# Side-chain replacements in a minibinder against an NLP/P60 protein

The target was an NLP/P60 protein from the Chlorobium/Pelodictyon group, or possibly one domain of it: MESKYSLKNRKSHISCRPEGGGSARICPLPLKIKPQSLDQLFSSINESLGTRYRFGGATPNGFDCSGFVLYLYQKNFRMILPRTASDLAAVGNMVPKKSLRPGDLVFFSNASRSIDHVGIFVGQESFAHAASSGVKLSRLNERYYDSHFAFATRLITTE

The starting binder was a helical design of 88 residues: QEKYDREIFLVLLRFSAYSVIKQYPGLKKPKPYKRFREGLPQKAEGVEEKMKKEKFDISDVKMAKKFLKELEKVGKEFAKEILKEAKQ

Structure prediction before any mutation:
Amino acid sequence: MESKYSLKNRKSHISCRPEGGGSARICPLPLKIKPQSLDQLFSSINESLGTRYRFGGATPNGFDCSGFVLYLYQKNFRMILPRTASDLAAVGNMVPKKSLRPGDLVFFSNASRSIDHVGIFVGQESFAHAASSGVKLSRLNERYYDSHFAFATRLITTE
Amino acid sequence: QEKYDREIFLVLLRFSAYSVIKQYPGLKKPKPYKRFREGLPQKAEGVEEKMKKEKFDISDVKMAKKFLKELEKVGKEFAKEILKEAKQ
Repeated sequence: MESKYSLKNRKSHISCRPEGGGSARICPLPLKIKPQSLDQLFSSINESLGTRYRFGGATPNGFDCSGFVLYLYQKNFRMILPRTASDLAAVGNMVPKKSLRPGDLVFFSNASRSIDHVGIFVGQESFAHAASSGVKLSRLNERYYDSHFAFATRLITTE
Repeated sequence: QEKYDREIFLVLLRFSAYSVIKQYPGLKKPKPYKRFREGLPQKAEGVEEKMKKEKFDISDVKMAKKFLKELEKVGKEFAKEILKEAKQ
């Protein structure tokens, strides 16, 4: 797990679009955002609750786990994220589970320790994600998510 | 097991706050914004009590959507109150 996602193999920059339009540029991570943009992320998550799961989906017509994350990050922060959960897991700095902040990404592994799921931390041990049953909120301390938690990453900061 | 806790209520409040601010742009000004964000939890205590009685489960999407709509309604009434006072 750690060797594939070690610090020396991580992306410290990501494509982003400037406010007001124009061509994408390369932005250092974590991207500094305004507190209202974080509020907007939460509102966008609210609007997405119950949206059906769709393999390969990245729009409100249906999401898979990473499609949900990249849709919201593009919509609310104009960040262009890698499409798969595995590629996304190599972006930005890892953060300890106990240091999670709203907006951080949380990653989960399968039995072979490959990353196969991702969500967005929303505070109070809860995260939003596109589960097979659709977009929902779940607790990190549920048995399944607790036992399959791999690590978390930080792509945005309000500081 | 499925105990309600106040922290879940605060999570839901965060989800509804921007929707209200978007509908009432006067809340973007520093003083109205601060009053709205700091006062909203107390204004929403009635919804919090309902969540306790119904044993709210954050993973139940229908229940989450129900209470998010109720929180938005409370937020809109509070926004109107704040902005009415600001016109004086």

All structures and binding outcomes described here were computed, and none was measured in an assay.

The site combined a helical stretch of the target, bearing Asp39, Phe42, Ile45 and Asn46, with strands bearing Val122, Lys136, Leu137 and Arg139. Target loops supplied Leu49, Pro102 and Gln124. The binder met this surface with three helices and a loop. Each step was made from, and compared with, the best design so far, called the template.

## Step 1: Arg14 to Trp and Phe15 to Ser

In the binder's first helix, Arg14 lay against target Phe42 and Pro102, while Phe15 touched target Phe42, Ile45, Asn46, Val122 and Leu137. With Trp and Ser in their places, predicted affinity was far lower. No reliable binding arrangement emerged. Serine probably left a largely nonpolar patch uncovered, although this step could not separate the replacements.

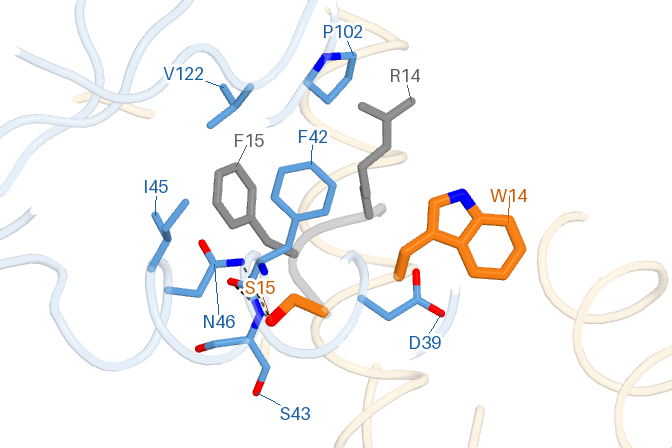
Arg14 to Trp and Phe15 to Ser, with old side chains in gray, new ones in orange, and target residues including Phe42, Ile45 and Pro102 in blue. In every panel, a dashed line is a polar contact in that particular model; the text counts only contacts that most of the models share.

## Step 2: Leu68 to Tyr

Leu68, in the binder's third helix, rested against target Asn46. The tyrosine variant scored far below the template and could not be placed on the target with confidence. The longer, rigid ring may have needed more room than was available.

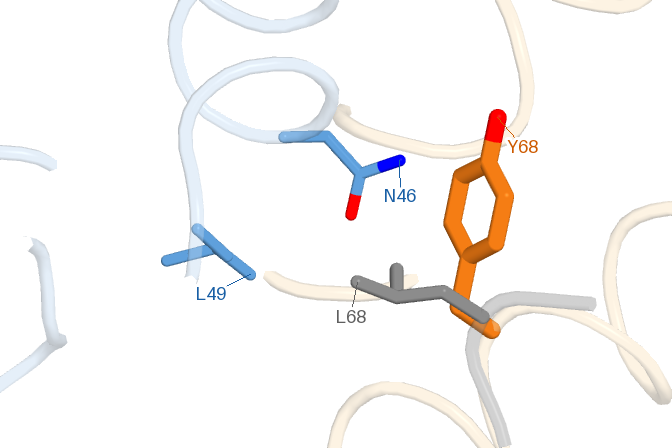
Leu68 to Tyr beside target Asn46 and Leu49.

## Step 3: Ile58 to Phe

From a binder loop, Ile58 contacted target Leu137 and Arg139. Phenylalanine here was predicted to be severely damaging. The ring kept those partners and also reached target Ser126 and Ser138, so the contacts did not explain the loss. Touching more of the target was no guarantee of a better fit.

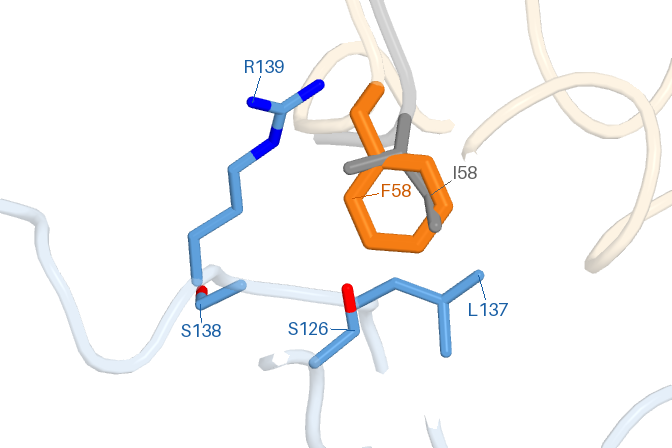
Ile58 to Phe with target Ser126, Leu137, Ser138 and Arg139.

## Step 4: Ile58 to Glu

Glutamate next replaced the binder's Ile58, beside target Leu137 and the positively charged Arg139. Predicted affinity decreased sharply, and the binder's position became uncertain. Any attraction to the arginine was probably outweighed by the cost of stripping water from a carboxylate next to leucine.

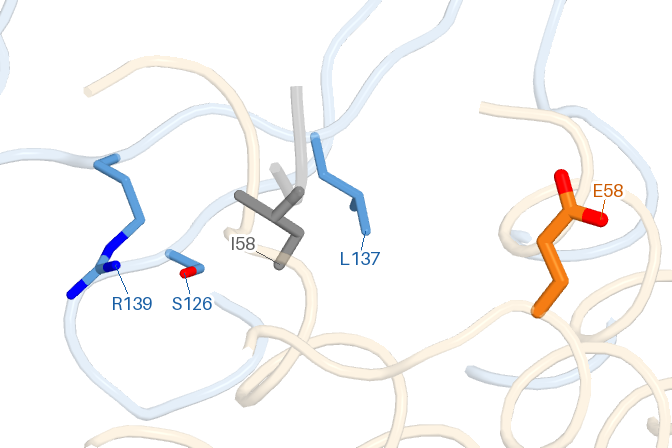
Ile58 to Glu, overlaid on the template's pose, with target Ser126, Leu137 and Arg139.

## Step 5: Ile58 to Gln

Glutamine put a neutral amide where binder Ile58 had met target Leu137 and Arg139. The predicted effect was strongly negative, with no dependable model of the complex. Charge alone therefore seemed unlikely to explain the glutamate result, since both variants gave up a compact, branched hydrocarbon.

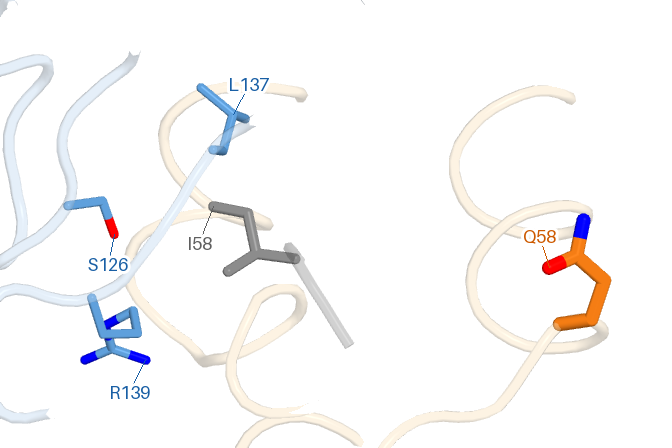
Ile58 to Gln, superimposed on the template's pose, near target Ser126, Leu137 and Arg139.

## Step 6: Tyr4 to Lys and Arg37 to Lys

Binder Tyr4, in the first helix, had no persistent target contact, whereas Arg37, in the second, formed a salt bridge with target Asp39. With lysine at both positions, predicted affinity increased, and this variant became the template.

Lys37 preserved the salt bridge, and Lys4 likewise had no regular partner. The contacts offered no clear reason for the gain, and neither replacement could be credited alone.

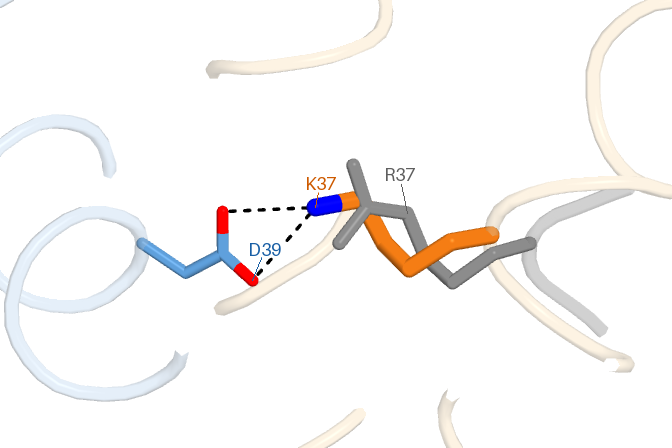
Arg37 to Lys opposite target Asp39.

## Step 7: Phe15 to Tyr

Tyrosine added a hydroxyl to binder Phe15, whose ring sat among target Phe42, Ile45, Asn46, Val122 and Leu137. Predicted affinity was much lower, and no well-defined complex was obtained. This mostly nonpolar patch may have offered the hydroxyl neither space nor a suitable hydrogen-bond partner.

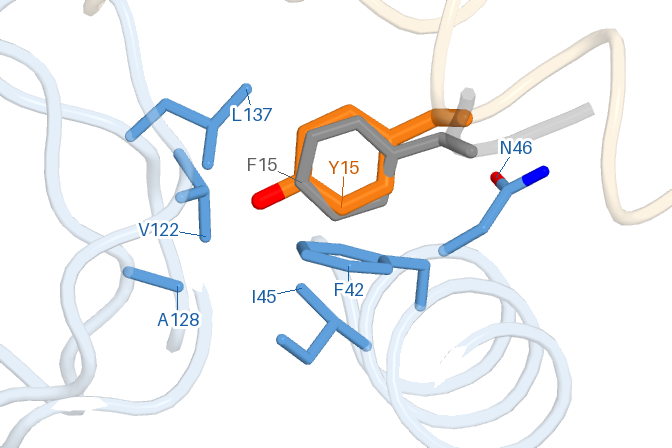
Phe15 to Tyr among target Phe42, Ile45, Asn46, Val122, Ala128 and Leu137.

## Step 8: Leu68 to Arg

Arginine took the place of binder Leu68, next to target Asn46. The variant scored far below the template.

Arg68 hydrogen-bonded to target Asn46 and touched target Leu49, and binder Tyr18 gained a hydrogen bond to target Asp39. Binder Lys65, however, lost its contact with Leu49. The long arginine may have crowded its neighbor, and new hydrogen bonds often yield little when they merely replace bonds to water.

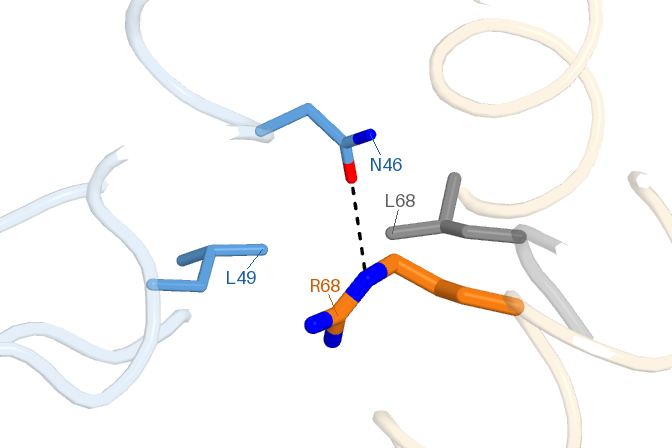
Leu68 to Arg with target Asn46 and Leu49.

## Step 9: Arg14 to Trp

Binder Arg14, which lay along target Phe42 and Pro102, was now changed to tryptophan by itself. The predicted effect was strongly negative.

Trp14 made no lasting target contact, the binder shifted, and its Tyr33 lost both a contact with target Gln36 and a hydrogen bond to target Asp39. The rigid indole apparently could not follow the path of the flexible arginine.

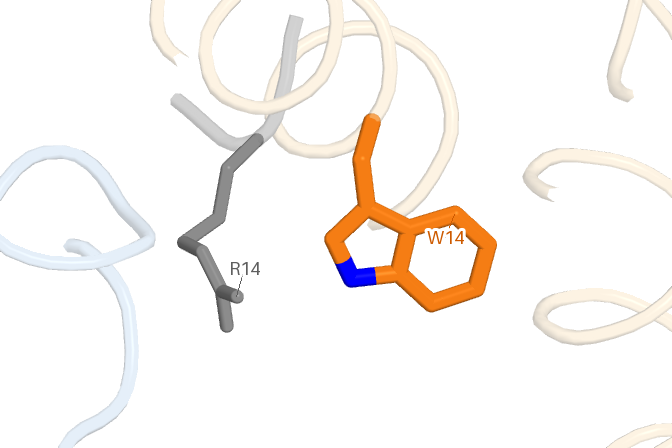
Arg14 to Trp, with the old binder overlaid on the new pose and no target residue near enough to draw.

## Step 10: Lys65 to Asp

Lys65, in the binder's third helix, leaned on target Leu49. Aspartate lowered predicted affinity greatly and left the mode of binding unresolved. Lysine's long hydrocarbon stem can cover a leucine while its charge stays in water, which the short aspartate probably could not do. The charge reversal may also have mattered.

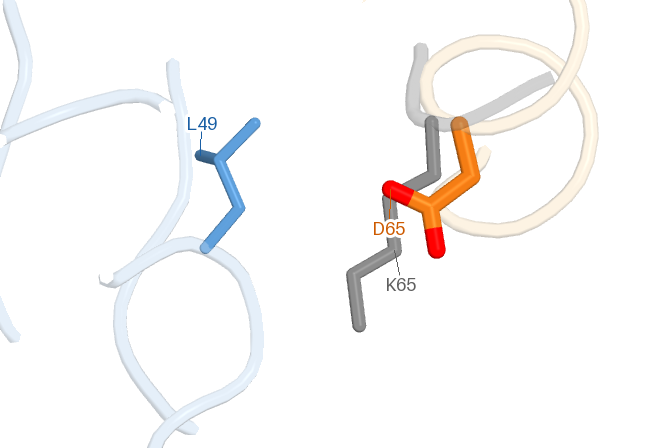
Lys65 to Asp, placed on the template's pose, beside target Leu49.

## Step 11: Ile58 to Arg

Arginine brought a positive charge to the spot where binder Ile58 touched target Leu137 and Arg139. This was predicted to be highly damaging, and no credible placement was found. Repulsion from Arg139 was plausible, but loss of isoleucine's shape would better account for acidic, neutral and aromatic replacements faring badly too.

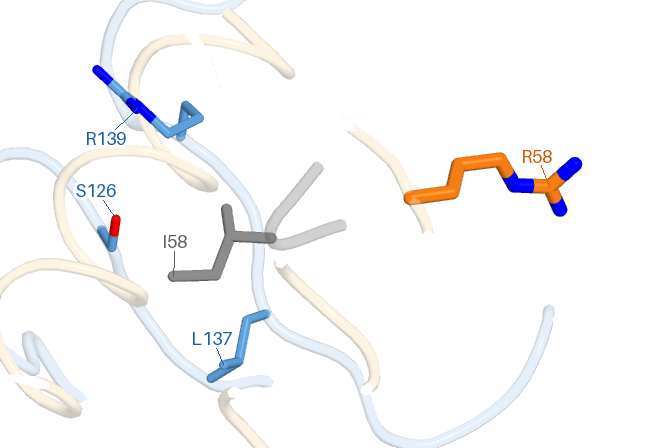
Ile58 to Arg, overlaid on the template's pose, with target Ser126, Leu137 and Arg139.

## Step 12: Ile8 to Phe and Ile58 to Trp

Binder Ile8, in the first helix, only grazed target Arg139, while Ile58 sat against that residue and target Leu137. The doubly aromatic variant scored far below the template. Its contacts could not be assigned reliably. Given the result for Phe58, the still larger Trp58 was a likely cause, though Phe8 was never examined alone.

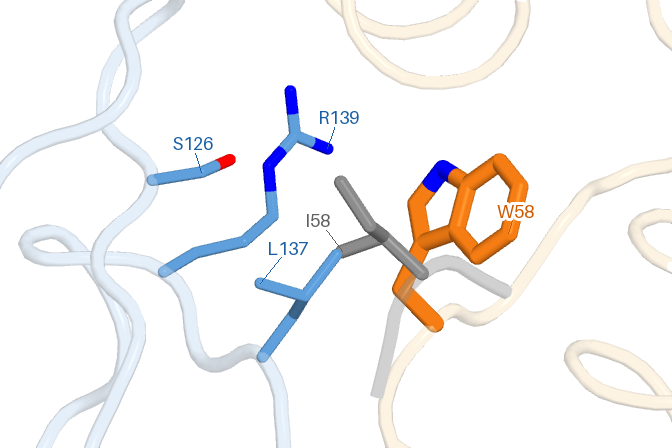
Ile58 to Trp near target Ser126, Leu137 and Arg139.

## Step 13: Phe15 to Asp and Tyr33 to Ser

Binder Phe15 covered the patch around target Ile45, Val122 and Leu137. Tyr33, in the binder's second helix, touched target Gln36 and hydrogen-bonded to target Asp39. Predicted affinity decreased steeply when both were replaced.

No convincing complex remained. Aspartate would have brought charge into nonpolar surroundings, and serine was probably too short to reach Asp39, but their shares of the loss were unknown.

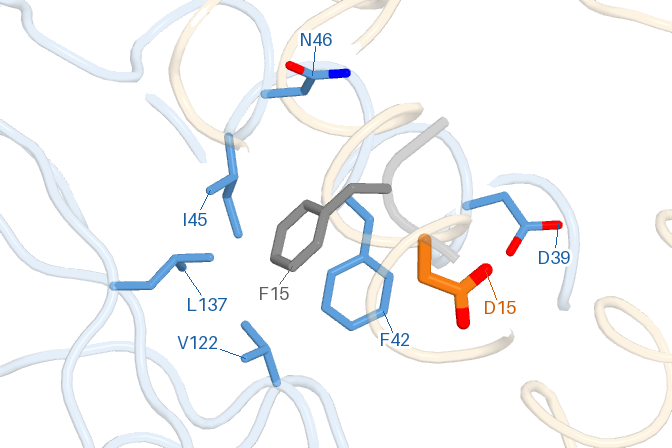
Phe15 to Asp, set on the template's pose, with target residues including Phe42, Ile45, Val122 and Leu137.

## Step 14: Ile8 to Glu

Glutamate replaced binder Ile8, which had made only glancing contact with target Arg139. Predicted affinity was higher, and Glu8 was carried forward in the new template.

Glu8 lay against Arg139 and formed a salt bridge with it. Binder Glu7 also gained a salt bridge to that arginine, Lys4 came into contact with it, and Leu10 reached target Gln124. Better charge pairing apparently outweighed the contacts lost between binder Tyr33 and target Gln36 and between binder Ile58 and Arg139.

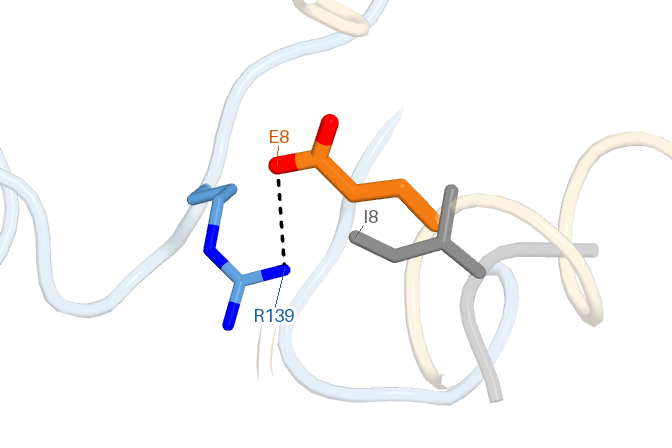
Ile8 to Glu beside target Arg139.

## Step 15: Glu7 to Trp and Ser59 to Arg

Binder Glu7 touched target Gln124 and paired with target Arg139, while Ser59, in the binder loop, brushed target Lys136 and Leu137. Together, the replacements had a negative predicted effect.

Trp7 touched and hydrogen-bonded to Gln124 but gave up the salt bridge. Arg59 paired with target Glu142, yet sat close to the like charge of Arg139. Binder Leu10 also lost contact with Gln124, and binder Tyr18 with target Phe42. A poorer charge balance around Arg139 was a reasonable explanation, to which either replacement could have contributed.

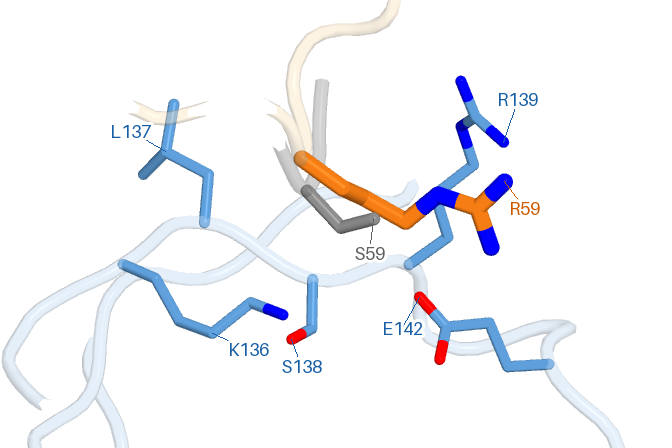
Ser59 to Arg with target Lys136, Leu137, Ser138, Arg139 and Glu142.

## Step 16: Phe15 to Leu

Leucine replaced binder Phe15 amid target Phe42, Ile45, Asn46, Val122 and Leu137. The change was predicted to be advantageous and entered the template.

Leu15 kept all these partners except Phe42 and made a backbone hydrogen bond with Asn46. Binder Val11 reached target Val122, and binder Tyr33 regained target Gln36. Packing was lost between binder Tyr18 and target Phe42 and between Tyr33 and target Asp39, as was a hydrogen bond from binder Lys65 to the backbone of target Leu49. A smaller side chain that remained nonpolar may have let the helix settle more comfortably.

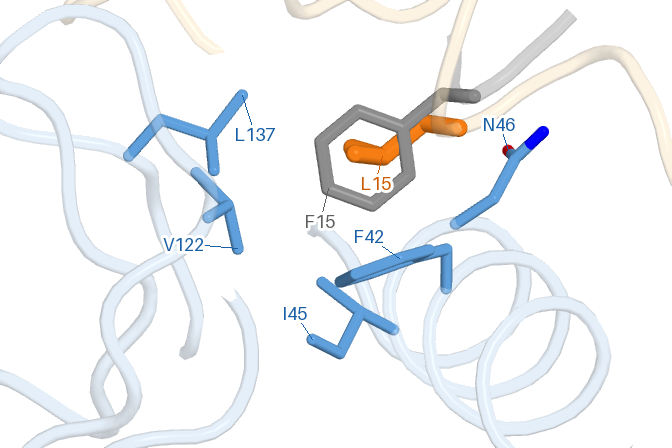
Phe15 to Leu among target Phe42, Ile45, Asn46, Val122 and Leu137.

## Step 17: Arg14 to Ile and Val61 to Ser

Binder Arg14 touched target Phe42 and Pro102 and hydrogen-bonded to the backbone of target Val122. Val61, in the binder's third helix, met target Leu49 and Lys136. The double variant had far lower predicted affinity.

Neither new residue held a consistent contact. The binder moved, separating its Glu7, Val11 and Tyr18 from target Gln124, Val122 and Gln40, respectively. Isoleucine lacked arginine's reach and side-chain hydrogen bonding, and serine lacked valine's nonpolar surface, so either could have been responsible.

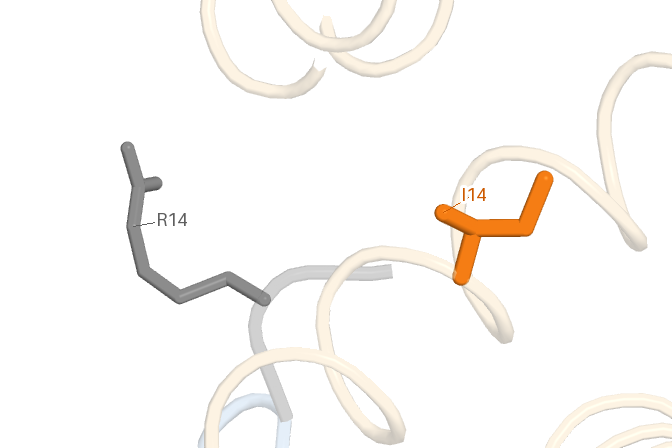
Arg14 to Ile, with the old binder superimposed on the new pose and no target residue within drawing range.

## The final design

The last template was the best design overall: QEKKDREEFLVLLRLSAYSVIKQYPGLKKPKPYKRFKEGLPQKAEGVEEKMKKEKFDISDVKMAKKFLKELEKVGKEFAKEILKEAKQ

It carried Tyr4 to Lys, Ile8 to Glu, Phe15 to Leu and Arg37 to Lys. Its predicted affinity was far higher than that of the starting binder, and its interface was modelled with confidence.

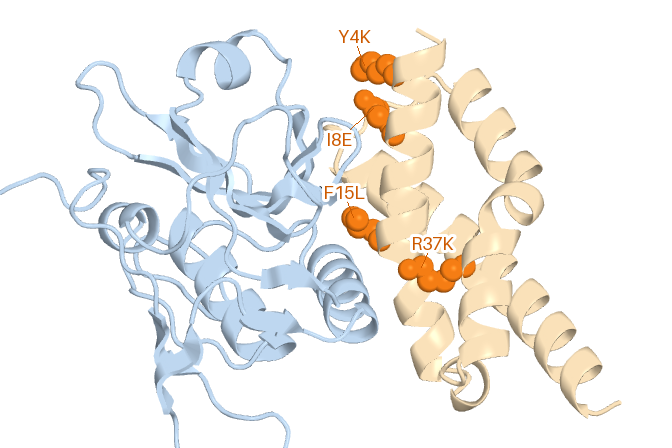
The final complex, with the target in pale blue, the binder in pale orange, and side chains that differ from the start as orange spheres.

## What the predictions favored

The predictions favored a closely fitted nonpolar center. At binder position 15, facing target Ile45, Val122 and Leu137, leucine was preferred to phenylalanine, and phenylalanine to tyrosine. Binder Ile58, against target Leu137, and Leu68, against target Asn46, outscored every alternative tried. Binder Val61 and Lys65 covered target Leu49, while the long, flexible Arg14 reached target Phe42, Pro102 and the Val122 backbone.

Around this center, the predictions favored complementary charges. Binder Glu7 and Glu8 paired with target Arg139, binder Lys37 with target Asp39, and binder Lys22 with target Glu47. Binder Tyr18 and Tyr33 added hydrogen bonds to target Gln40 and Asp39, although not all of these residues were varied individually.

The binder changes to avoid were polar groups at positions 15 and 58, aromatic bulk at 14, 58 and 68, arginine at 68 and aspartate at 65. Added positive charge close to target Arg139 was also suspect. Side chains that matched the local shape and charge were generally favored over larger ones that simply reached more of the target.